Redesigning an antibody against a bacterial HMA domain-containing protein

The target, a bacterial HMA domain-containing protein (residues written without a prefix): MEKITVKIEGMMCGMCEAHINDVIRRIYPKAKKLVVSRKRNEAAFVSDEPVDEETLRKSIAETGYTFVSYASEPYEKKGLFG

The starting antibody Fv (heavy chain H:, light chain L:, each numbered sequentially): VH: QVQLVQSGAEVKKPGASVKVSCRASGYTFTDHDISWVRQAPGQGLEWMGWIFARDDDTDYSQKLQGRVTMTTDTSTNTVYMELRTLQSDDTAVYYCARIPYLFPGAKPEYYEFVWGQGTTVTVSS VL: DVVMTQSPLSLPVTLGQPASISCRSSQSLSSSYGLRALNWFQQGPGQSPRRLIYKASNRDSGVPDRFSGSGSGTDFTLKISRVEAEDVGVYYCMQSLNGAWTFGGGTKVEIK

This is the structural model for those sequences.
Amino acid sequence: MEKITVKIEGMMCGMCEAHINDVIRRIYPKAKKLVVSRKRNEAAFVSDEPVDEETLRKSIAETGYTFVSYASEPYEKKGLFG
Amino acid sequence: QVQLVQSGAEVKKPGASVKVSCRASGYTFTDHDISWVRQAPGQGLEWMGWIFARDDDTDYSQKLQGRVTMTTDTSTNTVYMELRTLQSDDTAVYYCARIPYLFPGAKPEYYEFVWGQGTTVTVSS
Amino acid sequence: DVVMTQSPLSLPVTLGQPASISCRSSQSLSSSYGLRALNWFQQGPGQSPRRLIYKASNRDSGVPDRFSGSGSGTDFTLKISRVEAEDVGVYYCMQSLNGAWTFGGGTKVEIK
């Protein structure tokens, strides 16, 4: 599994968070632990499937918010609550 | 059409608290944040924080963290800003402002940055 | 925190003449992906602020076309092509890069 973190600027409002959440859920309906936070300027989620950075970038750009950076790192679920 | 109407002027002593109301109309209250901005006499604008009416999530300026609390009442479409432990340098005009929703395809009124009329709070001994 | 610096602090102008206000930020408000997190506000005497410009160069609804914004990175400019009596007031830039806002110190425009 991979943990994906996208840095996003310009999310000035709560509806902005909800909109980005919906965009990511539409592209990756199986995404786990999806959190969109304007306080942290990011969207983060865990995926069992390959994530295409360019597809994500284009979809976020269509919202009018700014894609800043993308990171992917291995994610290991240890079988705890979570 | 979109309006924010604030409560009247307040005079307080140091150490007291003040609670300013901001009543919203002309839009879906739970679709927008309300931000608070204050302006001391002869000074510039200072951001205090925002509240999102849908879930009551907040963010406060670092300077005011611990002294400010924002709440909503969705039955009256009203936001409250409470500032505690007042000092003389809290004397200011306090504005509420509706944060626009800048999303392609949103209704035109969602793009408006709307301010309340301001509430003068005077803190003096 | 992002520091916003405006100049000049006071700008006396003759009616019908151009005016220019500078705003500088301590860190970039733009990115290679088209971010422009800079806004301009106008506050007339005894009035609430009003947004003029968002995303550095977009005029808000009902804002006359004599107002224009430009710039990127850390340097931004608001221009009034021909100052009118109603333009008297204080102008503020504001960064919206992250959740917390920072305003510039203001520029007072007054008729000479």
């Amino acid at each position: 599994m991979e943990k994906i973190t996208v840095k996003i600027e310009g999310m000035m409002c709560g509806m902005c968070e909800a909109h980005i959440n919906d965009v990511i859920r539409r592209i990756y309906p199986k995404a786990k632990k999806l959190v969109v936070s304007r306080k942290r300027n990011e969207a983060a989620f865990v995926s069992d499937e390959p994530v295409d950075e360019e597809t994500l970038r284009k979809s976020i750009a269509e919202t009018g918010y700014t894609f800043v950076s993308y990171a992917s790192e291995p994610y290991e679920k240890k079988g705890l609550f979570g | 059409q979109v309006q924010l109407v604030q409560s009247g002027a307040e005079v307080k002593k140091p150490g007291a608290s003040v609670k300013v109301s901001c009543r919203a109309s002309g839009y879906t209250f739970t679709d927008h944040d309300i931000s608070w901005v204050r302006q001391a006499p002869g000074q510039g604008l200072e951001w205090m924080g925002w509240i999102f009416a849908r879930d009551d999530d907040t963010d406060y300026s670092q300077k005011l963290q611990g002294r400010v609390t924002m709440t909503t009442d969705t039955s009256t479409n009203t936001v409250y800003m409470e500032l505690r432990t007042l000092q003389s340098d809290d004397t200011a005009v306090y504005y509420c402002a509706r944060i626009p929703y800048l999303f392609p395809g949103a209704k035109p009124e969602y793009y408006e940055f709307v301010w309340g009329q301001g509430t003068t709070v005077t803190v003096s001994s | 925190d992002v520091v916003m610096t405006q100049s000049p602090l006071s700008l006396p102008v003759t009616l019908g003449q151009p005016a220019s206000i500078s705003c500088r930020s301590s860190q970039s408000l733009s990115s290679s992906y088209g971010l422009r997190a800079l806004n301009w506000f106008q506050q007339g005497p005894g009035q609430s602020p009003r947004r003029l410009i968002y995303k550095a160069s977009n005029r808000d609804s009902g804002v006359p076309d004599r107002f224009s914004g430009s710039g990127s990175g850390t340097d931004f400019t608001l221009k009034i092509s021909r100052v009118e009596a109603e333009d008297v007031g204080v102008y503020y830039c504001m960064q919206s890069l992250n959740g917390a806002w920072t305003f510039g110190g203001g520029t007072k425009v007054e008729i000479k």

Every structure and change in binding here is a computational prediction, unconfirmed by measurement.

Step 1. Is H:Y101F + L:L97Y a gain, a loss or a wash?

Prediction: a wash. Without its hydroxyl, H:F101 in CDR-H3 still lies against target C13 and M15 and also reaches C16. In CDR-L3, L:Y97 hydrogen-bonds to target E9, where leucine only packed. The starting antibody remains the reference, the best design so far, on which each step builds.

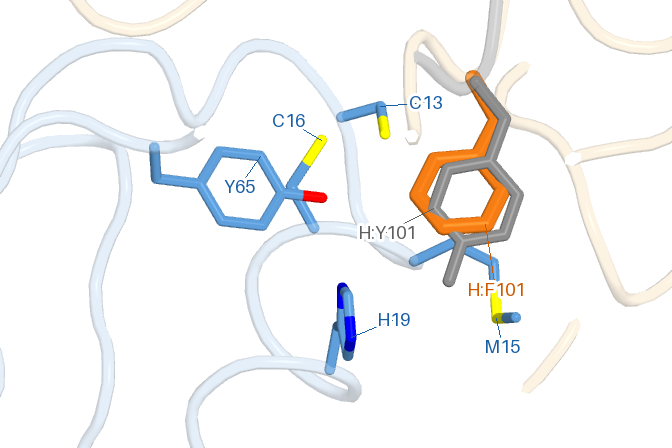
H:Y101F near target C13, M15 and C16, with the old side chain gray, the new one orange and target residues blue. Dashes in these pictures mark polar contacts in a single prediction; the description keeps to bonds found in a majority of the models.

Step 2. Would you expect H:F52I + H:Y101V to help the antibody engage the target?

Prediction: no, it should hinder engagement badly. In the reference, H:F52 in CDR-H2 covers target G14 and M15, while H:Y101 meets C13 and M15. With both rings exchanged for smaller, branched side chains, no reliable bound arrangement emerges, and either replacement could be responsible.

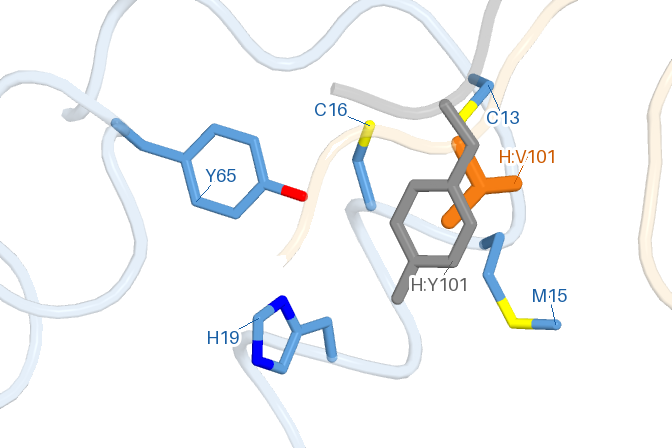
H:Y101V beside target C13, M15 and C16.

Step 3. Could L:Y33Q boost affinity for the target?

Prediction: yes, it likely boosts binding. The CDR-L1 tyrosine rests against target R57, F67 and V68. Glutamine instead sits against T66 and hydrogen-bonds to the F67 backbone, and nearby L:S31 gains a hydrogen bond to T66. A slim, flexible amide may suit this stretch of accessible backbone better than a bulky ring. This design becomes the reference.

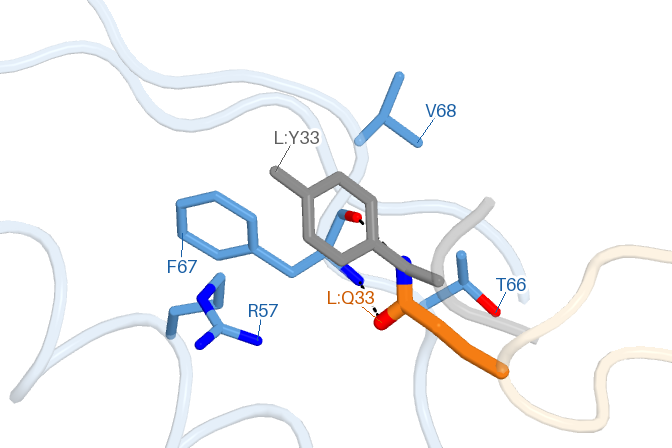
L:Y33Q with target R57, T66, F67 and V68.

Step 4. Would H:F52L + H:F103Y + L:N98I tighten or loosen the grip?

Prediction: loosen it, by a lot. These replacements remove the ring over target G14 and M15, add a hydroxyl to the CDR-H3 ring against H19, and put a hydrophobic group where L:N98 grazes M11, M12, R38 and N41. The modelled complex is too uncertain to show which matters most.

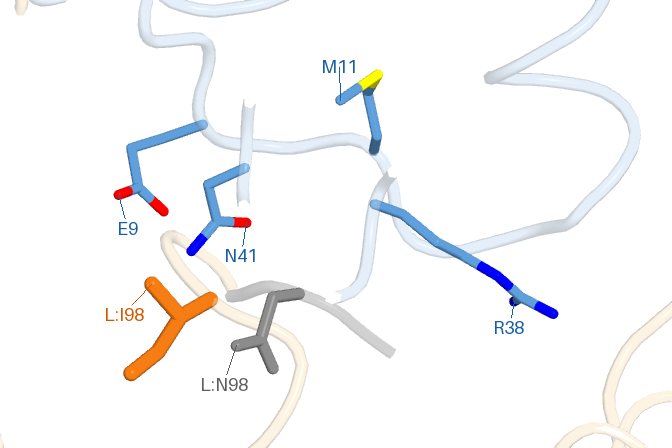
L:N98I among target E9, M11, R38 and N41.

Step 5. What does H:T30K + H:Y101G + L:Q33Y do to binding?

Prediction: binding becomes weaker. Glycine at H:101 gives up the packing on target M15 and only brushes C13. The antibody shifts, the restored L:Y33 loses glutamine's hold on T66 and F67, and the L:S31 bond to T66 goes too. H:30 has no lasting contact as either residue. Undoing step 3 probably contributes, as may stripping the side chain from H:101.

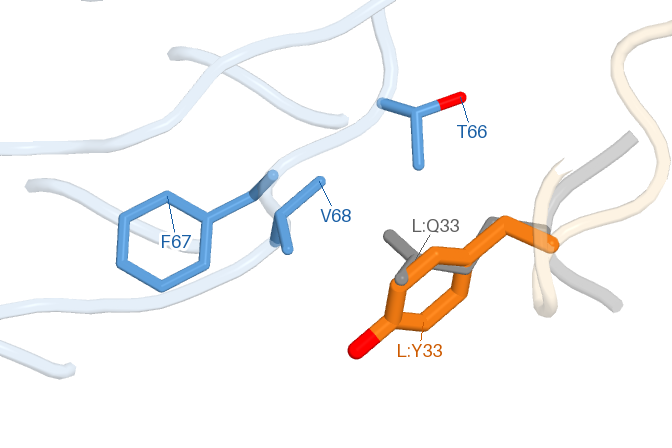
L:Q33Y near target T66, F67 and V68, with the old binder laid onto the new pose.

Step 6. Is H:R54L + H:Y101V harmful or helpful?

Prediction: helpful, apparently. H:V101 packs against target C13 and M15, where the reference tyrosine meets only M15, and H:F103 now reaches M15 too. In CDR-H2, H:54 loses a faint touch on M15. A compact hydrophobic residue at H:101 may fit this sulfur-rich patch well, which casts suspicion on H:F52I in step 2. Both replacements enter the reference.

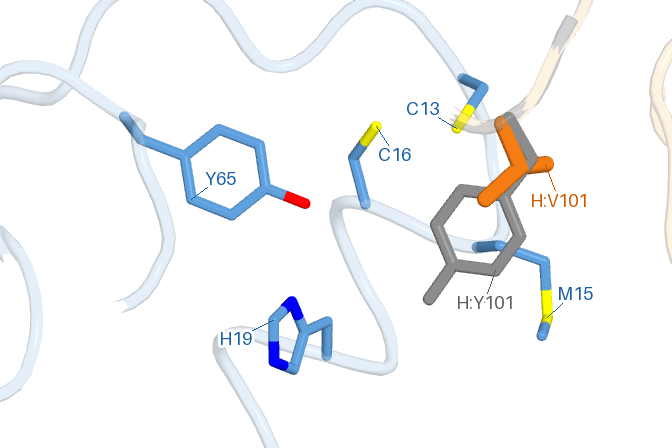
H:Y101V with target C13, M15, C16, H19 and Y65.

Step 7. A quick check on H:W50Y + H:D55Y + L:R36K: gain, loss or wash?

Prediction: a wash. H:W50 lies against target R38 and K39, whereas tyrosine concentrates on R38, adding a hydrogen bond. H:Y55 reaches A18 from a previously idle position, and L:36 stays out of contact. Meanwhile L:Q33 loses its bond to the F67 backbone, so gains and losses may cancel. The reference stands.

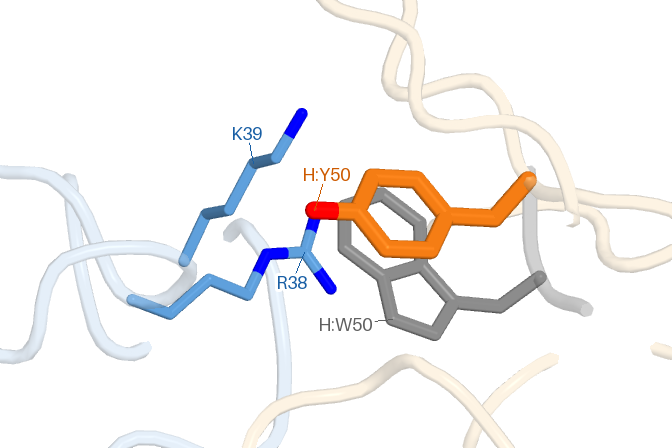
H:W50Y beside target R38 and K39.

Step 8. Should H:T58S + L:L35Y + L:S96R help the antibody engage?

Prediction: no, it should be a major hindrance. In the reference, the H:T58 backbone bonds to target K39, L:L35 leans on T66 and L:S96 skims M12. The variant cannot be placed with confidence. Serine could keep a backbone bond, so crowding by the larger light-chain residues is a plausible, unproven cause.

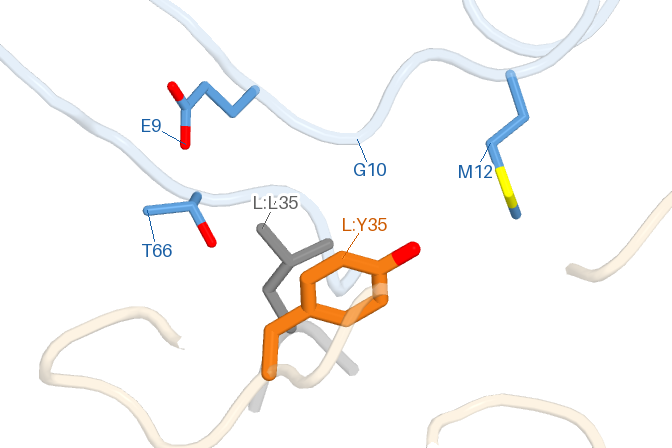
L:L35Y near target E9, G10, M12 and T66, with the variant laid onto the earlier design's pose.

Step 9. Could H:D57I + H:Y110H raise affinity?

Prediction: no, it likely reduces binding. H:D57 forms a salt bridge with target K39 despite sitting near the like-charged E17. Isoleucine makes no lasting contact, and although H:D59 takes over the bridge, the H:T58 backbone bond to K39 disappears. H:110 also loses a light touch on M15. The acid at H:57 may be worth its awkward neighbour.

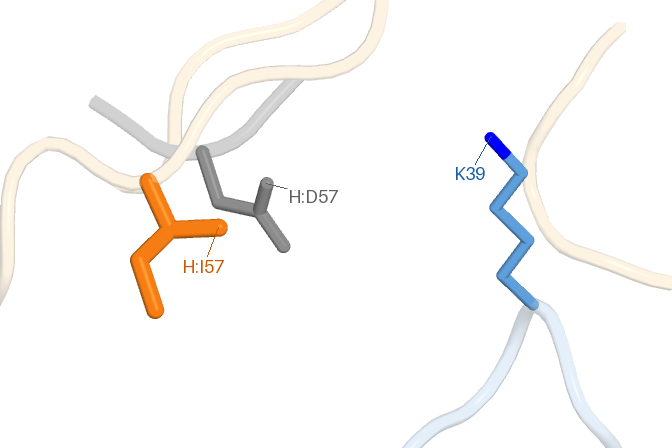
H:D57I beside target K39.

Step 10. Would H:F52N + L:N98T make the hold tighter or looser?

Prediction: much looser. A small polar amide replaces the ring on target G14 and M15, and threonine replaces the asparagine that hydrogen-bonds to N41. No dependable complex results. Losing H:F52 again accompanies a steep drop, though again alongside another change.

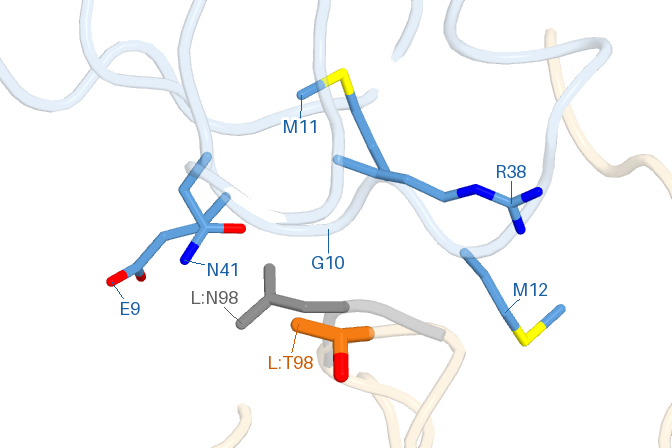
L:N98T near target M11, M12, R38 and N41.

Step 11. What consequence does H:D33I have for binding?

Prediction: binding becomes far weaker. This CDR-H1 aspartate packs against target C13, hydrogen-bonds to the G14 backbone and forms a salt bridge with R38. Isoleucine can supply neither polar interaction, and the variant finds no convincing position on the target. As the only change it carries the blame, most likely through the missing carboxylate.

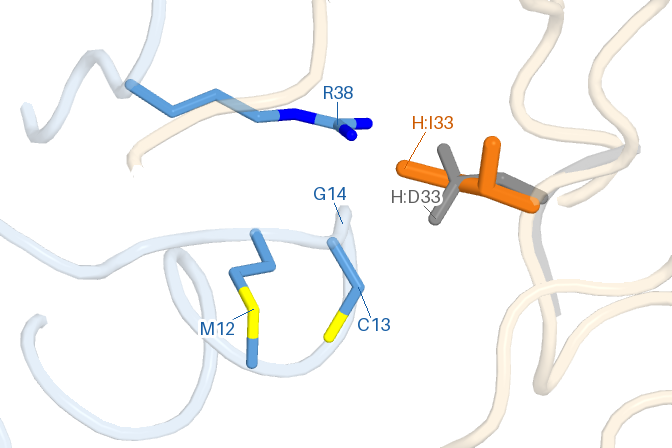
H:D33I near target C13, G14 and R38, with the variant laid onto the earlier design's pose.

Step 12. Does H:D59G + L:S96A harm or help?

Prediction: it appears very harmful. H:D59 packs against target K39, which glycine hardly reaches, while L:96 skims M12 as either serine or alanine. Elsewhere, L:Q33 stops packing on T66 and L:L97 loses a backbone hydrogen bond with G10. Glycine may loosen CDR-H2, but these contact changes only partly explain so large a drop.

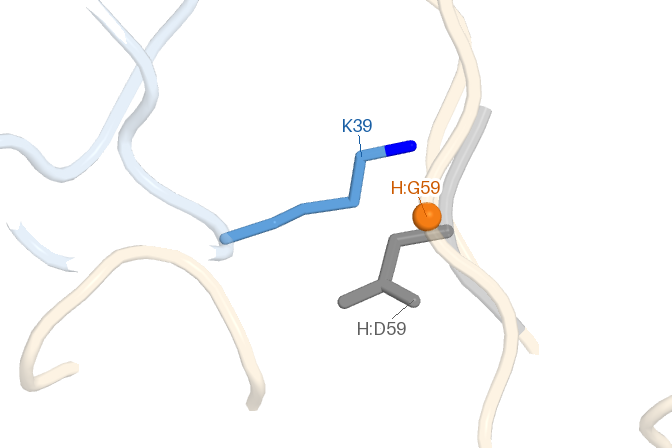
H:D59G beside target K39.

Step 13. Gain, loss or wash for H:D33Q + L:Q33L?

Prediction: a large loss. Glutamine at H:33 is polar but lacks the charge that pairs with target R38. Leucine at L:33 lacks the amide for bonding to the F67 backbone. There is no trustworthy structure to separate their effects, but the result fits the need for aspartate suggested by step 11.

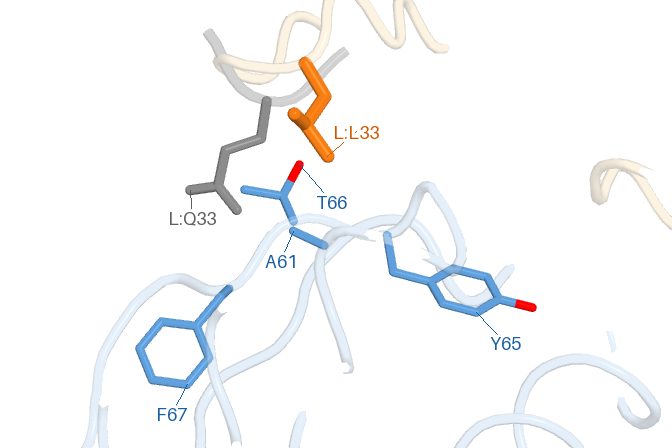
L:Q33L near target Y65, T66 and F67, with the variant laid onto the earlier design's pose.

Step 14. Would you expect H:W50Y + H:D55Y + H:D57E to aid engagement?

Prediction: yes, it should help. As in step 7, H:Y50 hydrogen-bonds to target R38 and H:Y55 reaches A18, now along with E17. The longer acid at H:57 moves its salt bridge from K39 to R38, though it stays near E17. That extra hold on R38 may be what separates the two steps, but step 7 also includes L:R36K, so the comparison is imperfect. All three replacements join the reference.

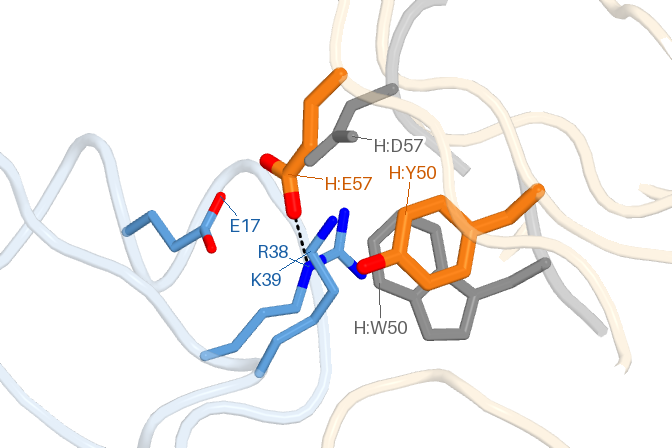
H:D57E and H:W50Y with target E17, R38 and K39.

Step 15. Could L:S31D + L:S32R strengthen binding?

Prediction: no, binding likely stays level. Both CDR-L1 serines only graze the target. L:D31 gains a hydrogen bond to T66 but brings a negative charge close to E9, perhaps cancelling the benefit, and L:R32 finds no stable partner. Neither is kept.

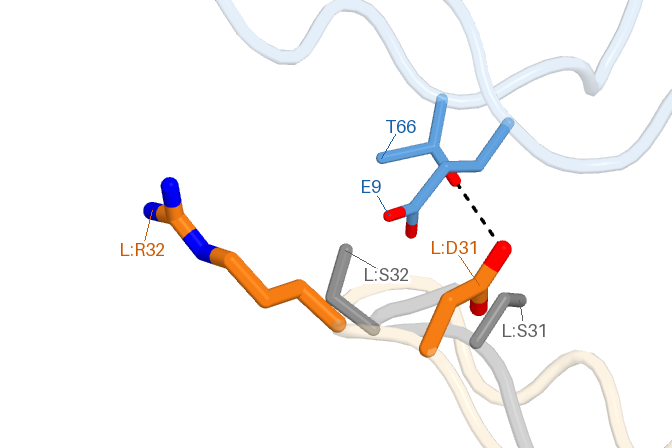
L:S31D and L:S32R with target E9 and T66.

Step 16. Would H:F52W + H:L54F + H:P100T tighten or loosen the grip?

Prediction: loosen it considerably. H:W52 still covers target G14, but H:54 and H:100 lose their slight contacts with A18 and C13, respectively. H:Y55 comes away from E17 and A18, and H:V101 from M15, despite new packing elsewhere on C13, C16 and T63. The bulkier CDR-H2 residues may disturb the fit against this target helix.

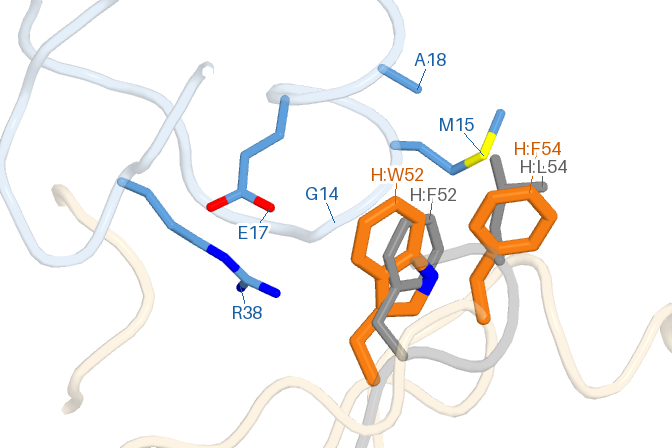
H:F52W and H:L54F near target G14, M15, E17 and A18.

Step 17. How does H:L54R + H:I99S + L:R36K affect binding?

Prediction: binding becomes stronger. Where leucine grazes target A18, the restored H:R54 packs against M15. H:S99 gives up a marginal contact with C13, and L:36 still has none. Further off, H:P104 meets T63 and L:N98 gains hydrogen bonds with R38, so the benefit may partly come from the loops settling differently. No single replacement can take the credit, and all three enter the reference.

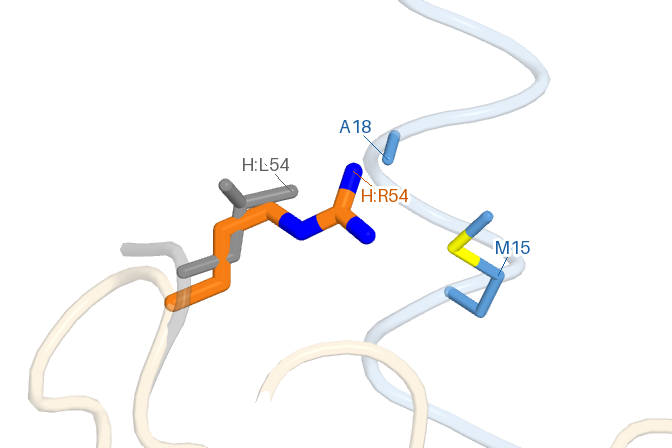
H:L54R with target M15 and A18.

Step 18. Is H:T58D harmful or helpful?

Prediction: neither, apparently. Threonine and aspartate both hydrogen-bond to target K39 through their backbone, which probably explains why this side-chain swap matters so little. The reference is unchanged.

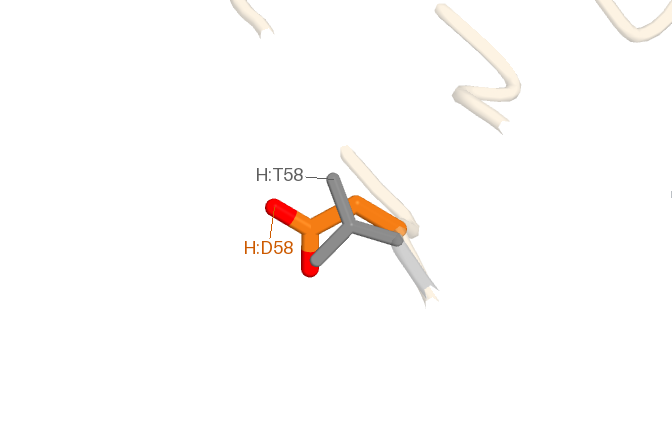
H:T58D, with no target residue close enough to be drawn.

The best design overall comes from step 17 and is predicted to bind far better than the starting antibody. It carries H:W50Y + H:D55Y + H:D57E + H:I99S + H:Y101V + L:Y33Q + L:R36K, with H:54 back at its original arginine.

Its sequence: VH: QVQLVQSGAEVKKPGASVKVSCRASGYTFTDHDISWVRQAPGQGLEWMGYIFARYDETDYSQKLQGRVTMTTDTSTNTVYMELRTLQSDDTAVYYCARSPVLFPGAKPEYYEFVWGQGTTVTVSS VL: DVVMTQSPLSLPVTLGQPASISCRSSQSLSSSQGLKALNWFQQGPGQSPRRLIYKASNRDSGVPDRFSGSGSGTDFTLKISRVEAEDVGVYYCMQSLNGAWTFGGGTKVEIK

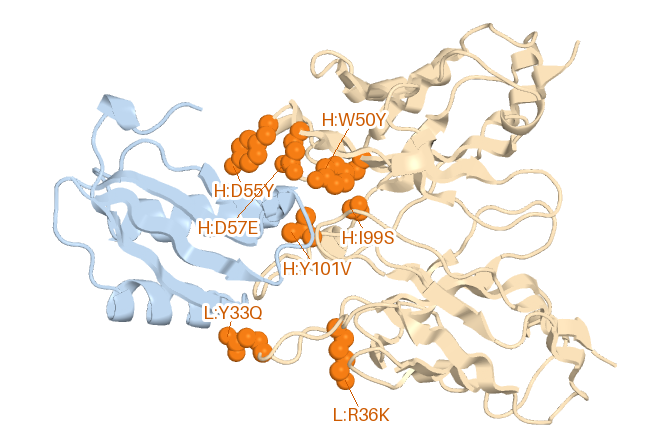
The whole final complex, with the target pale blue, the binder pale orange and side chains that differ from the start as orange spheres.

So what does this target want? Around target R38 and K39, the predictions favor acids and hydrogen-bonding groups. The clearest case is H:D33, which ties R38 to the G14 backbone. H:E57, H:Y50 and L:N98 also gather around R38, while H:D59 and the backbone of H:58 hold K39.

Along target C13 to H19, they favor hydrophobic packing of the appropriate size: phenylalanine at H:52 over G14, valine at H:101 against C13 and M15, H:F103 against M15 and H19, and H:Y55 on A18. On the light-chain side, glutamine is preferred to tyrosine at L:33, where it can bond to the target backbone beside T66, and L:L35 covers G10 and M12.

The predictions argue most directly against removing the acid at H:33. They also discourage replacing H:F52 with something smaller or larger, putting a hydrophobic residue at H:57, using glycine at H:59 or H:101, exchanging L:N98 for a branched residue, and enlarging L:35 and L:96 together. Those warnings come from combined replacements, so each is less certain on its own.